Side-chain edits to a minibinder against a TrmB domain protein

The target is a transcription regulator TrmB N-terminal domain-containing protein from the DPANN group, modelled with this sequence: MAELDVLSLRFREGGKHPLDSVLGPLERRVLDVLWAAPAPLRVREIHARLKDDSAQTSIAVMLDRLHDKGLVKRVAATGRGGTHYTYSPVASREETERKIVGRVVDRLIKTFGPSAVSYFDERFKKKR

The starting design is a helical minibinder of 63 residues: SEEKERQFNELMSIGEDHFAGKITLEEAMEKVRKMASKVGSKELEKLGLQVVKLFNWLIEKSQ

The predicted pose of the binder on its target:
């Protein structure tokens, strides 16, 4: 009984994800930095670890997008310089990748039916 | 339907061509836009761009 109710809530809460696209290269690299870190990071720390030409403000915008996608957590912290935000991943790399791939596959199956099912069952088997 | 099967096969061919290095990411995305434009489907365009980006992500993971 309770598990049935949780599943129903899960389906309702999980409605259509606002994201309709797969992660871009920079979004993935930001997540890689967060997954490698032992603790939540500030924007400045993420920027320093990326070692690319992206501006710190561009990284902040992308973190907002990742937060809206449900892929990172944002926590306010108070320190000597006042309030700042730290970021950490919501789930492991593997769980996040599985979720993203699964959503695209589900959309293809909903749209194209058996052709998509056969294609992915054959081509993307991960049992090796 | 048969039309859906053709659309799916065309979409996968575009993604596979990108994965194999035959076309760039931008070329693959343009082919998706053209495919979707022929049938006037913004939903197909959106889904197709997601598929191409998934193939591109697979290239990056393999590096």
């Amino acid at each position: 009984m309770a598990e049935l109710d949780v599943l129903s809530l899960r389906f309702r809460e999980g409605g259509k994800h606002p994201l309709d696209s797969v992660l871009g290269p920079l979004e993935r690299r930001v997540l890689d930095v967060l997954w490698a870190a032992p603790a939540p990071l500030r924007v400045r720390e993420i920027h320093a670890r990326l070692k690319d030409d992206s501006a710190q403000t561009s990284i902040a915008v992308m973190l907002d997008r990742l937060h809206d996608k449900g892929l990172v957590k944002r926590v306010a912290a108070t320190g000597r310089g006042g309030t700042h935000y730290t970021y950490s991943p919501v789930a492991s790399r593997e769980e996040t990748e599985r979720k993203i791939v699964g959503r695209v596959v589900d959309r293809l199956i909903k749209t194209f039916g058996p052709s998509a099912v056969s294609y992915f069952d054959e081509r993307f088997k991960k049992k090796r | 339907s048969e039309e859906k099967e053709r659309q799916f096969n065309e979409l996968m061919s575009i993604g596979e061509d990108h994965f194999a290095g035959k076309i760039t990411l931008e070329e693959a995305m343009e082919k998706v836009r053209k495919m979707a434009s022929k049938v006037g489907s913004k939903e197909l365009e959106k889904l197709g761009l997601q598929v191409v980006k998934l193939f591109n992500w697979l290239i990056e993971k393999s590096q």

In the starting complex, binder helices 1 and 3 lie against a helical, largely hydrophobic face of the target. Helix 1 places K4, F8 and M12 against a patch formed by target L108, F112, S115, A116 and Y119, while binder E16 meets target Y119 and R123. Helix 3 uses L47, Q50, V51 and L54 to cover target S21, V101, V104, R107, L108 and T111.

All structures and binding outcomes here are computed, not measured. Each variant is compared with the baseline, the best design up to that point, and an edit is carried forward only if it improves on that baseline.

With W57→N, in binder helix 3, predicted binding is about the same. The tryptophan only grazes target E97, and the asparagine, in a shifted pose, only grazes target R10, F11 and R12. The large ring apparently contributes little in the starting design, which remains the baseline.

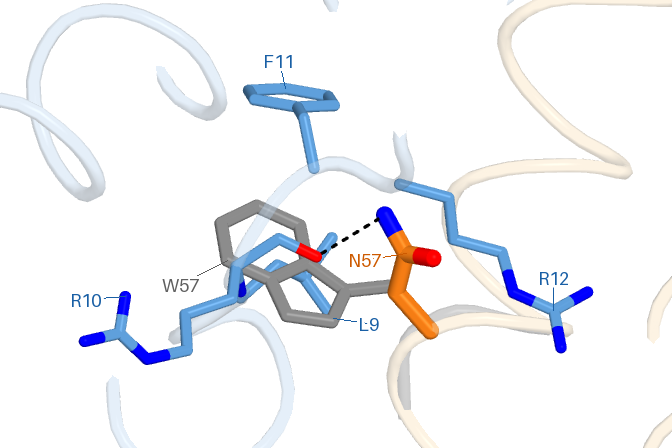
Binder W57→N is shown with the old side chain in gray, the new one in orange and target L9, R10, F11 and R12 in blue, with the old binder laid onto the new pose. Each close-up shows one of several predicted models, with close polar atoms joined by dashes; the text counts only contacts that most of the models share.

The variant F8→Y, in helix 1, is predicted to bind far more weakly. The phenylalanine nestles among target F112, S115, A116 and Y119, whereas the tyrosine variant cannot be placed reliably on the target. The only addition is a hydroxyl, which suggests that this pocket lacks either the room for it or a hydrogen-bond partner to offset its burial.

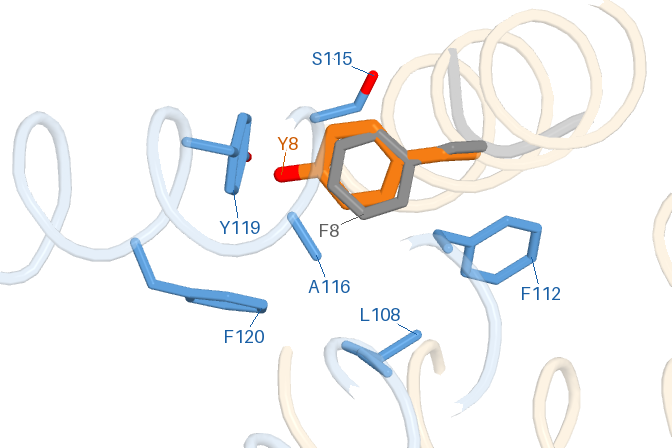
Binder F8→Y is laid onto the baseline pose beside target F112, S115, A116 and Y119.

At the same position, F8→M leaves predicted binding essentially unchanged. Methionine touches the same target residues as phenylalanine, although binder Q50 loses its contact with target S21. A flexible nonpolar chain seems able to stand in for the aromatic ring, but it offers no advantage, and F8 stays.

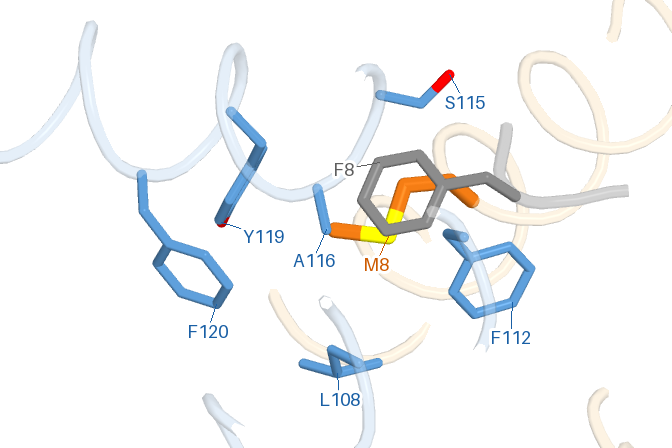
Binder F8→M is shown among target L108, F112, S115, A116 and Y119.

The helix 3 variant F55→Y is predicted to bind about as tightly as the baseline. A glancing contact with target Y119 becomes a hydrogen bond. Polar groups give up bonds to water when they pair with each other, which may be why the new bond brings no net gain. The edit is not kept.

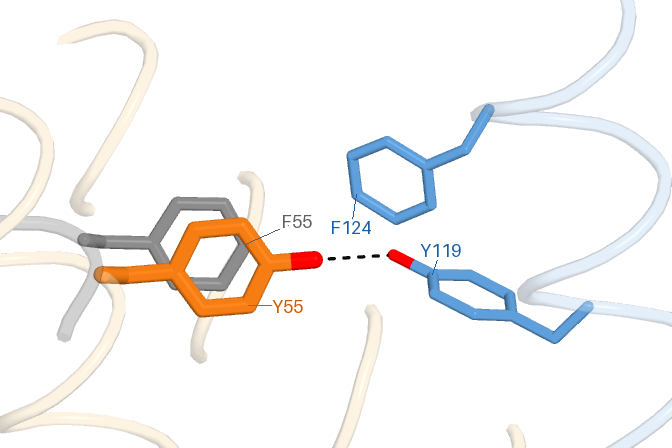
Binder F55→Y is shown with target Y119 and F124.

Predicted binding is weaker with Q50→Y, also in helix 3. The glutamine lies against target S21 and V104, where polar and nonpolar surfaces meet. The tyrosine variant yields no dependable complex, so its contacts are unknown, but a rigid ring may fit poorly where a slender, flexible amide sits.

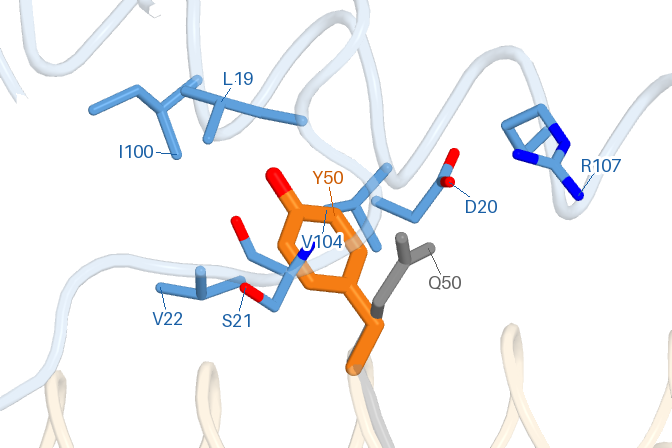
Binder Q50→Y is laid onto the baseline pose near target S21, V104 and R107.

Reversing a charge near the end of helix 3 with E60→R makes no appreciable difference to predicted binding. Neither side chain holds a steady contact with the target, which is consistent with that indifference. The pose shifts and binder Q50 leaves target S21, and the baseline keeps E60.

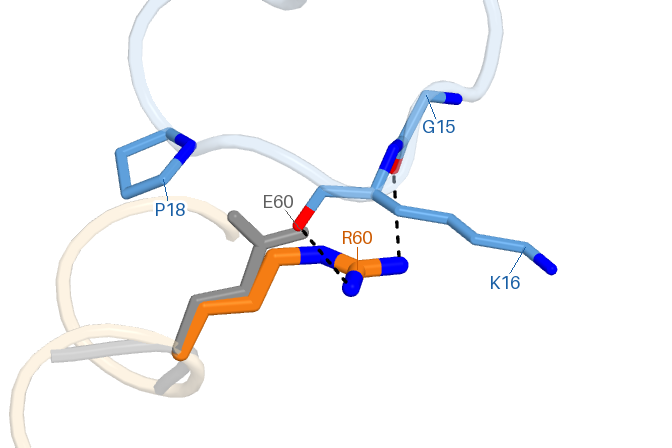
Binder E60→R is shown near target G15, K16 and P18, with the old binder laid onto the new pose.

Back in helix 1, F8→N makes predicted binding much weaker. The phenylalanine's contacts with target F112, S115, A116 and Y119 give way to a complex too uncertain to interpret. Asparagine is small and polar, a poor filler for a hydrophobic pocket. Taken with the tyrosine and methionine variants, this suggests that position 8 needs a sizeable side chain with no strongly polar group.

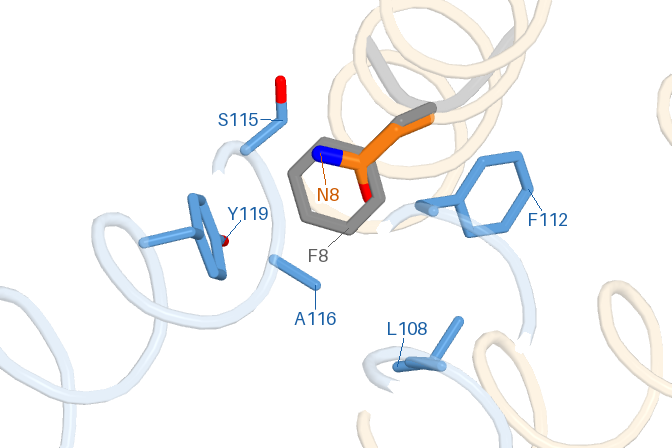
Binder F8→N is laid onto the baseline pose among target L108, F112, S115, A116 and Y119.

The variant E16→Y, further along helix 1, is predicted to bind more weakly. Glutamate makes a hydrogen bond to target Y119 and a salt bridge with target R123, while the variant has no trustworthy pose. A neutral tyrosine cannot replace the charge pairing, a likely reason for the loss.

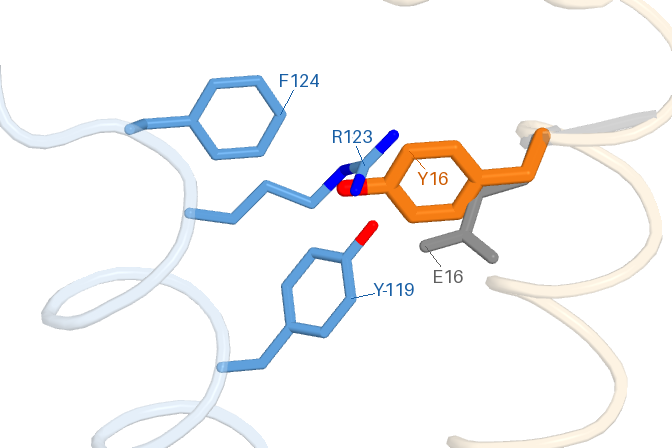
Binder E16→Y is laid onto the baseline pose beside target Y119, R123 and F124.

With K46→E, in helix 3, predicted binding is stronger. The lysine has no lasting target contact, but the glutamate rests against F11 in a target loop. Elsewhere, binder F8 gains contact with target L108, and binder K42 forms a salt bridge with target E13. The benefit may come from these wider adjustments as much as from the glutamate itself. This variant becomes the baseline.

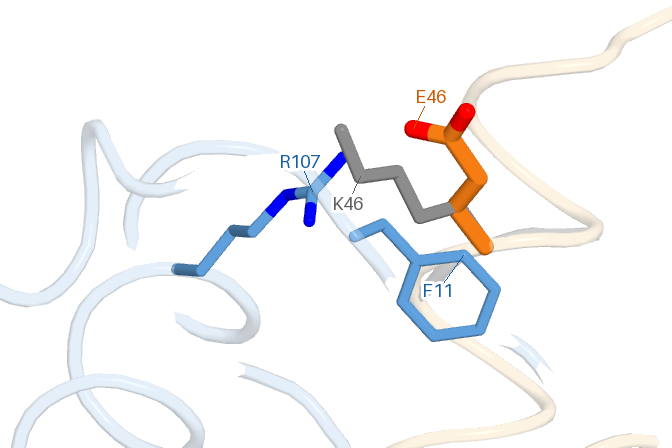
Binder K46→E is shown with target F11 and R107, with the old binder laid onto the new pose.

On this background, Q50→D is predicted to bind more weakly. The glutamine now touches target F11, S21 and V104 and hydrogen-bonds to target R107. Aspartate instead touches target V22 and forms a salt bridge with R107, and the pose shifts. Binder W57 gains contacts with target R28 and I100, and binder E60 pairs with R28, but binder L25 and K42 lose their holds on target K16 and E13. The new contacts apparently do not repay those lost. Since tyrosine also fares poorly, glutamine's combination of reach, flexibility and neutral polarity seems to suit this position.

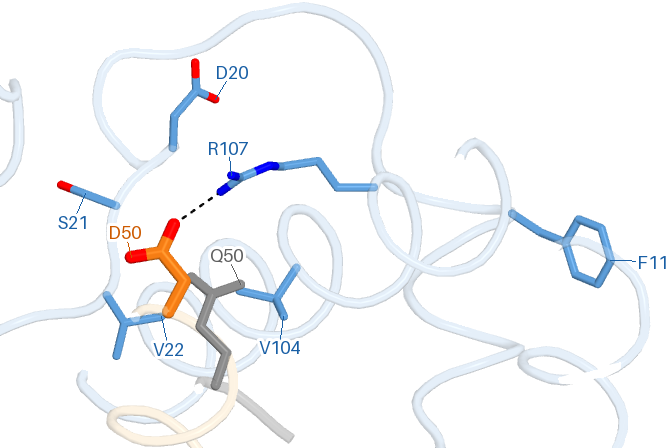
Binder Q50→D is shown among target F11, S21, V22, V104 and R107.

Predicted binding is far weaker for L47→Y, in helix 3. The leucine fits against R107, L108 and T111 on a target helix, and with tyrosine no reliable arrangement emerges. The longer, hydroxyl-tipped ring probably cannot be accommodated where the helices meet so closely.

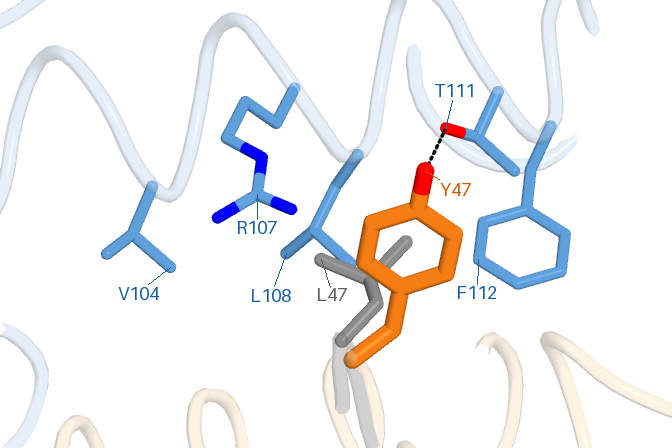
Binder L47→Y is shown with target R107, L108 and T111.

Two turns along the same helix, L54→V is predicted to bind more tightly. Valine keeps the leucine's contacts with target V101 and V104, and the neighbouring binder K53 gains contact with target P18. A shorter hydrophobic side chain may let this part of the helix settle closer to the target. The edit joins K46→E in the baseline.

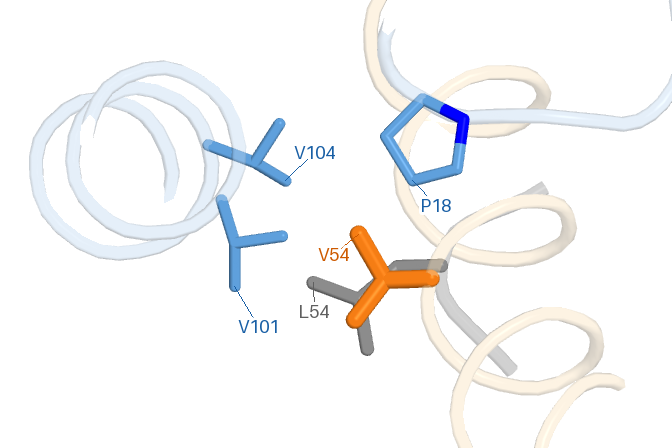
Binder L54→V is shown with target P18, V101 and V104.

In helix 2, L25→I makes predicted binding stronger. Both isomers lie against target K16, so the local contact does not explain the difference. Elsewhere, binder Q50 trades its hydrogen bond to target R107 for bonds to target S21 and the backbone of target R12, and binder E60 gains one to target H17. Moving the side chain's branch point may subtly change how the target loop sits on the binder. The baseline takes up this edit too.

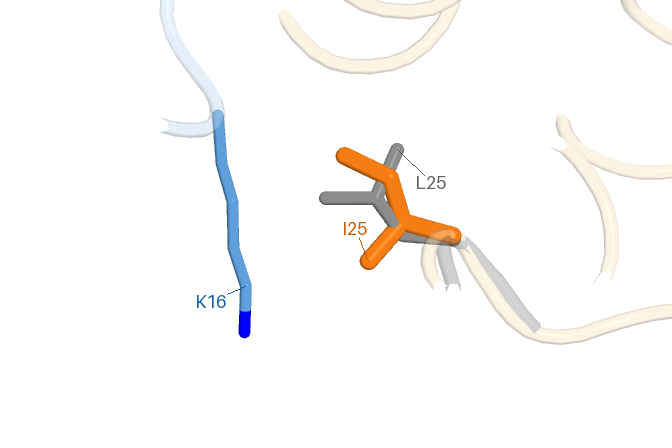
Binder L25→I is shown beside target K16.

The variant M29→H, one turn further along helix 2, is predicted to bind far more weakly. Methionine only brushes target G15 and K16, and histidine makes no steady contact. The pose shifts, bringing binder L44, K53 and L58 against target F112, S21 and V104, respectively. Meanwhile binder M12 parts from target L108, and binder I25 and E26 both release target K16. Methionine may support the binder's own packing or the seating of the target loop, so a residue with little direct contact can still matter greatly.

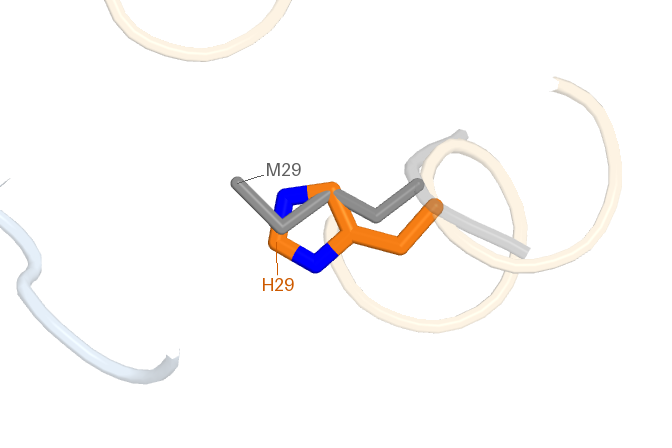
Binder M29→H is shown with the old binder laid onto the new pose and no target residue close enough to be drawn.

When E16→Y is made on the current baseline, predicted binding is again weaker. This time the complex can be interpreted: the hydrogen bond to target Y119 and the salt bridge with target R123 disappear, and tyrosine finds no stable partner. Binder E60 also loses its bond to target H17. The same outcome on two backgrounds supports a role for the carboxylate at position 16.

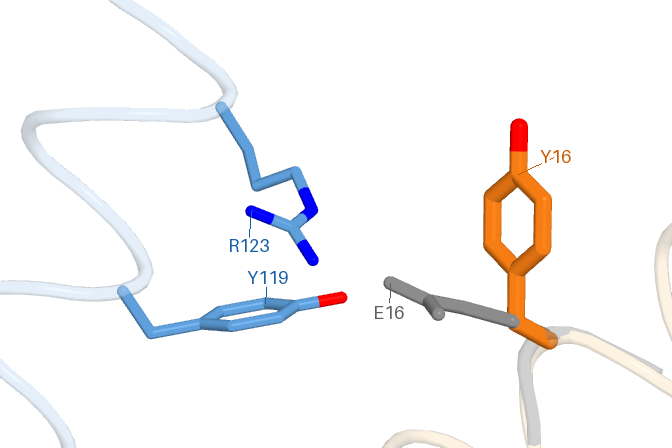
Binder E16→Y is shown with target Y119 and R123.

The reversion E46→K leaves predicted binding about level with the baseline. By now the glutamate only skims target R107. The restored lysine sits near the like charge of target R10, and binder E60 loses its bond to target H17, with little apparent cost. E46 stays, but its earlier advantage seems to depend on the rest of the sequence.

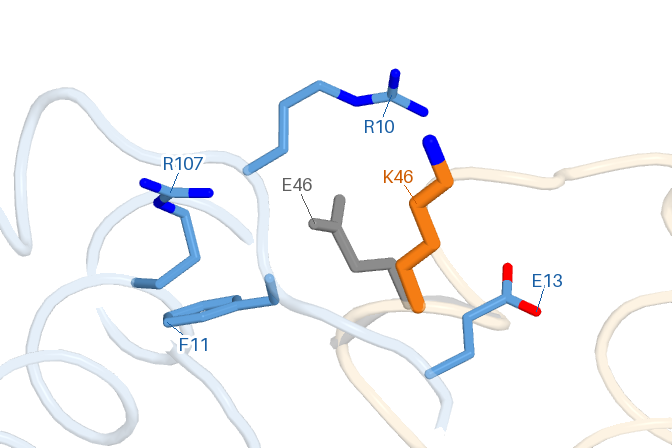
Binder E46→K is shown with target R10, F11, E13 and R107.

With E26→D, in helix 2, the design is predicted to bind about as tightly as before. Both acids form a salt bridge with target K16, whose flexible side chain can presumably adjust to the shorter aspartate. The baseline keeps E26.

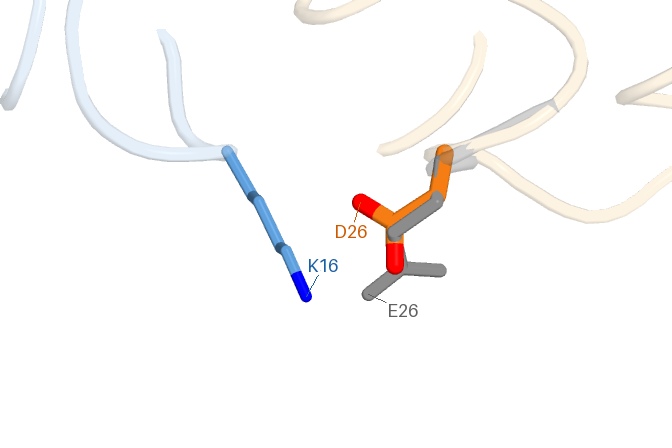
Binder E26→D is shown beside target K16.

The best design overall is L25→I/K46→E/L54→V. It is predicted to bind far more tightly than the start, and its interface is modelled with confidence.

Its sequence is: SEEKERQFNELMSIGEDHFAGKITIEEAMEKVRKMASKVGSKELEELGLQVVKVFNWLIEKSQ

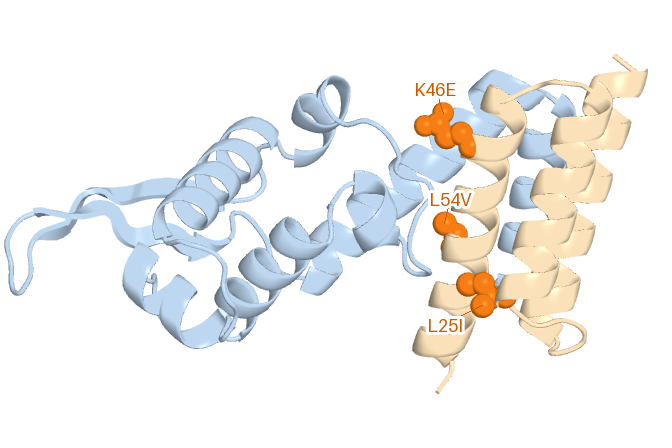
The final complex is shown with the target in pale blue, the binder in pale orange and the side chains that differ from the start as orange spheres.

Against this target, the predictions favor a closely fitted hydrophobic centre, with binder F8, M12, L47, V51 and V54 covering the target's helical face from V101 to Y119. Position 8 needs a large nonpolar side chain, with phenylalanine or methionine preferred to tyrosine or asparagine. Position 47 strongly prefers leucine to tyrosine, and position 54 does better with valine than with leucine, so extra bulk is no assurance of a better fit.

Around that centre, the predictions favor glutamate at binder position 16 for target Y119 and R123, and glutamine at position 50 to span the target's loop and helices. Facing target K16, they favor isoleucine at position 25 and methionine at 29, and accept either acid at 26. Binder K53, N56, W57 and E60 also line the target stretch from R12 to P18 in the final model, although no variant tests them in that setting, and the charge at position 46 matters little by then. The substitutions to avoid are polar groups at position 8, tyrosine at 16, 47 or 50, aspartate at 50 and histidine at 29.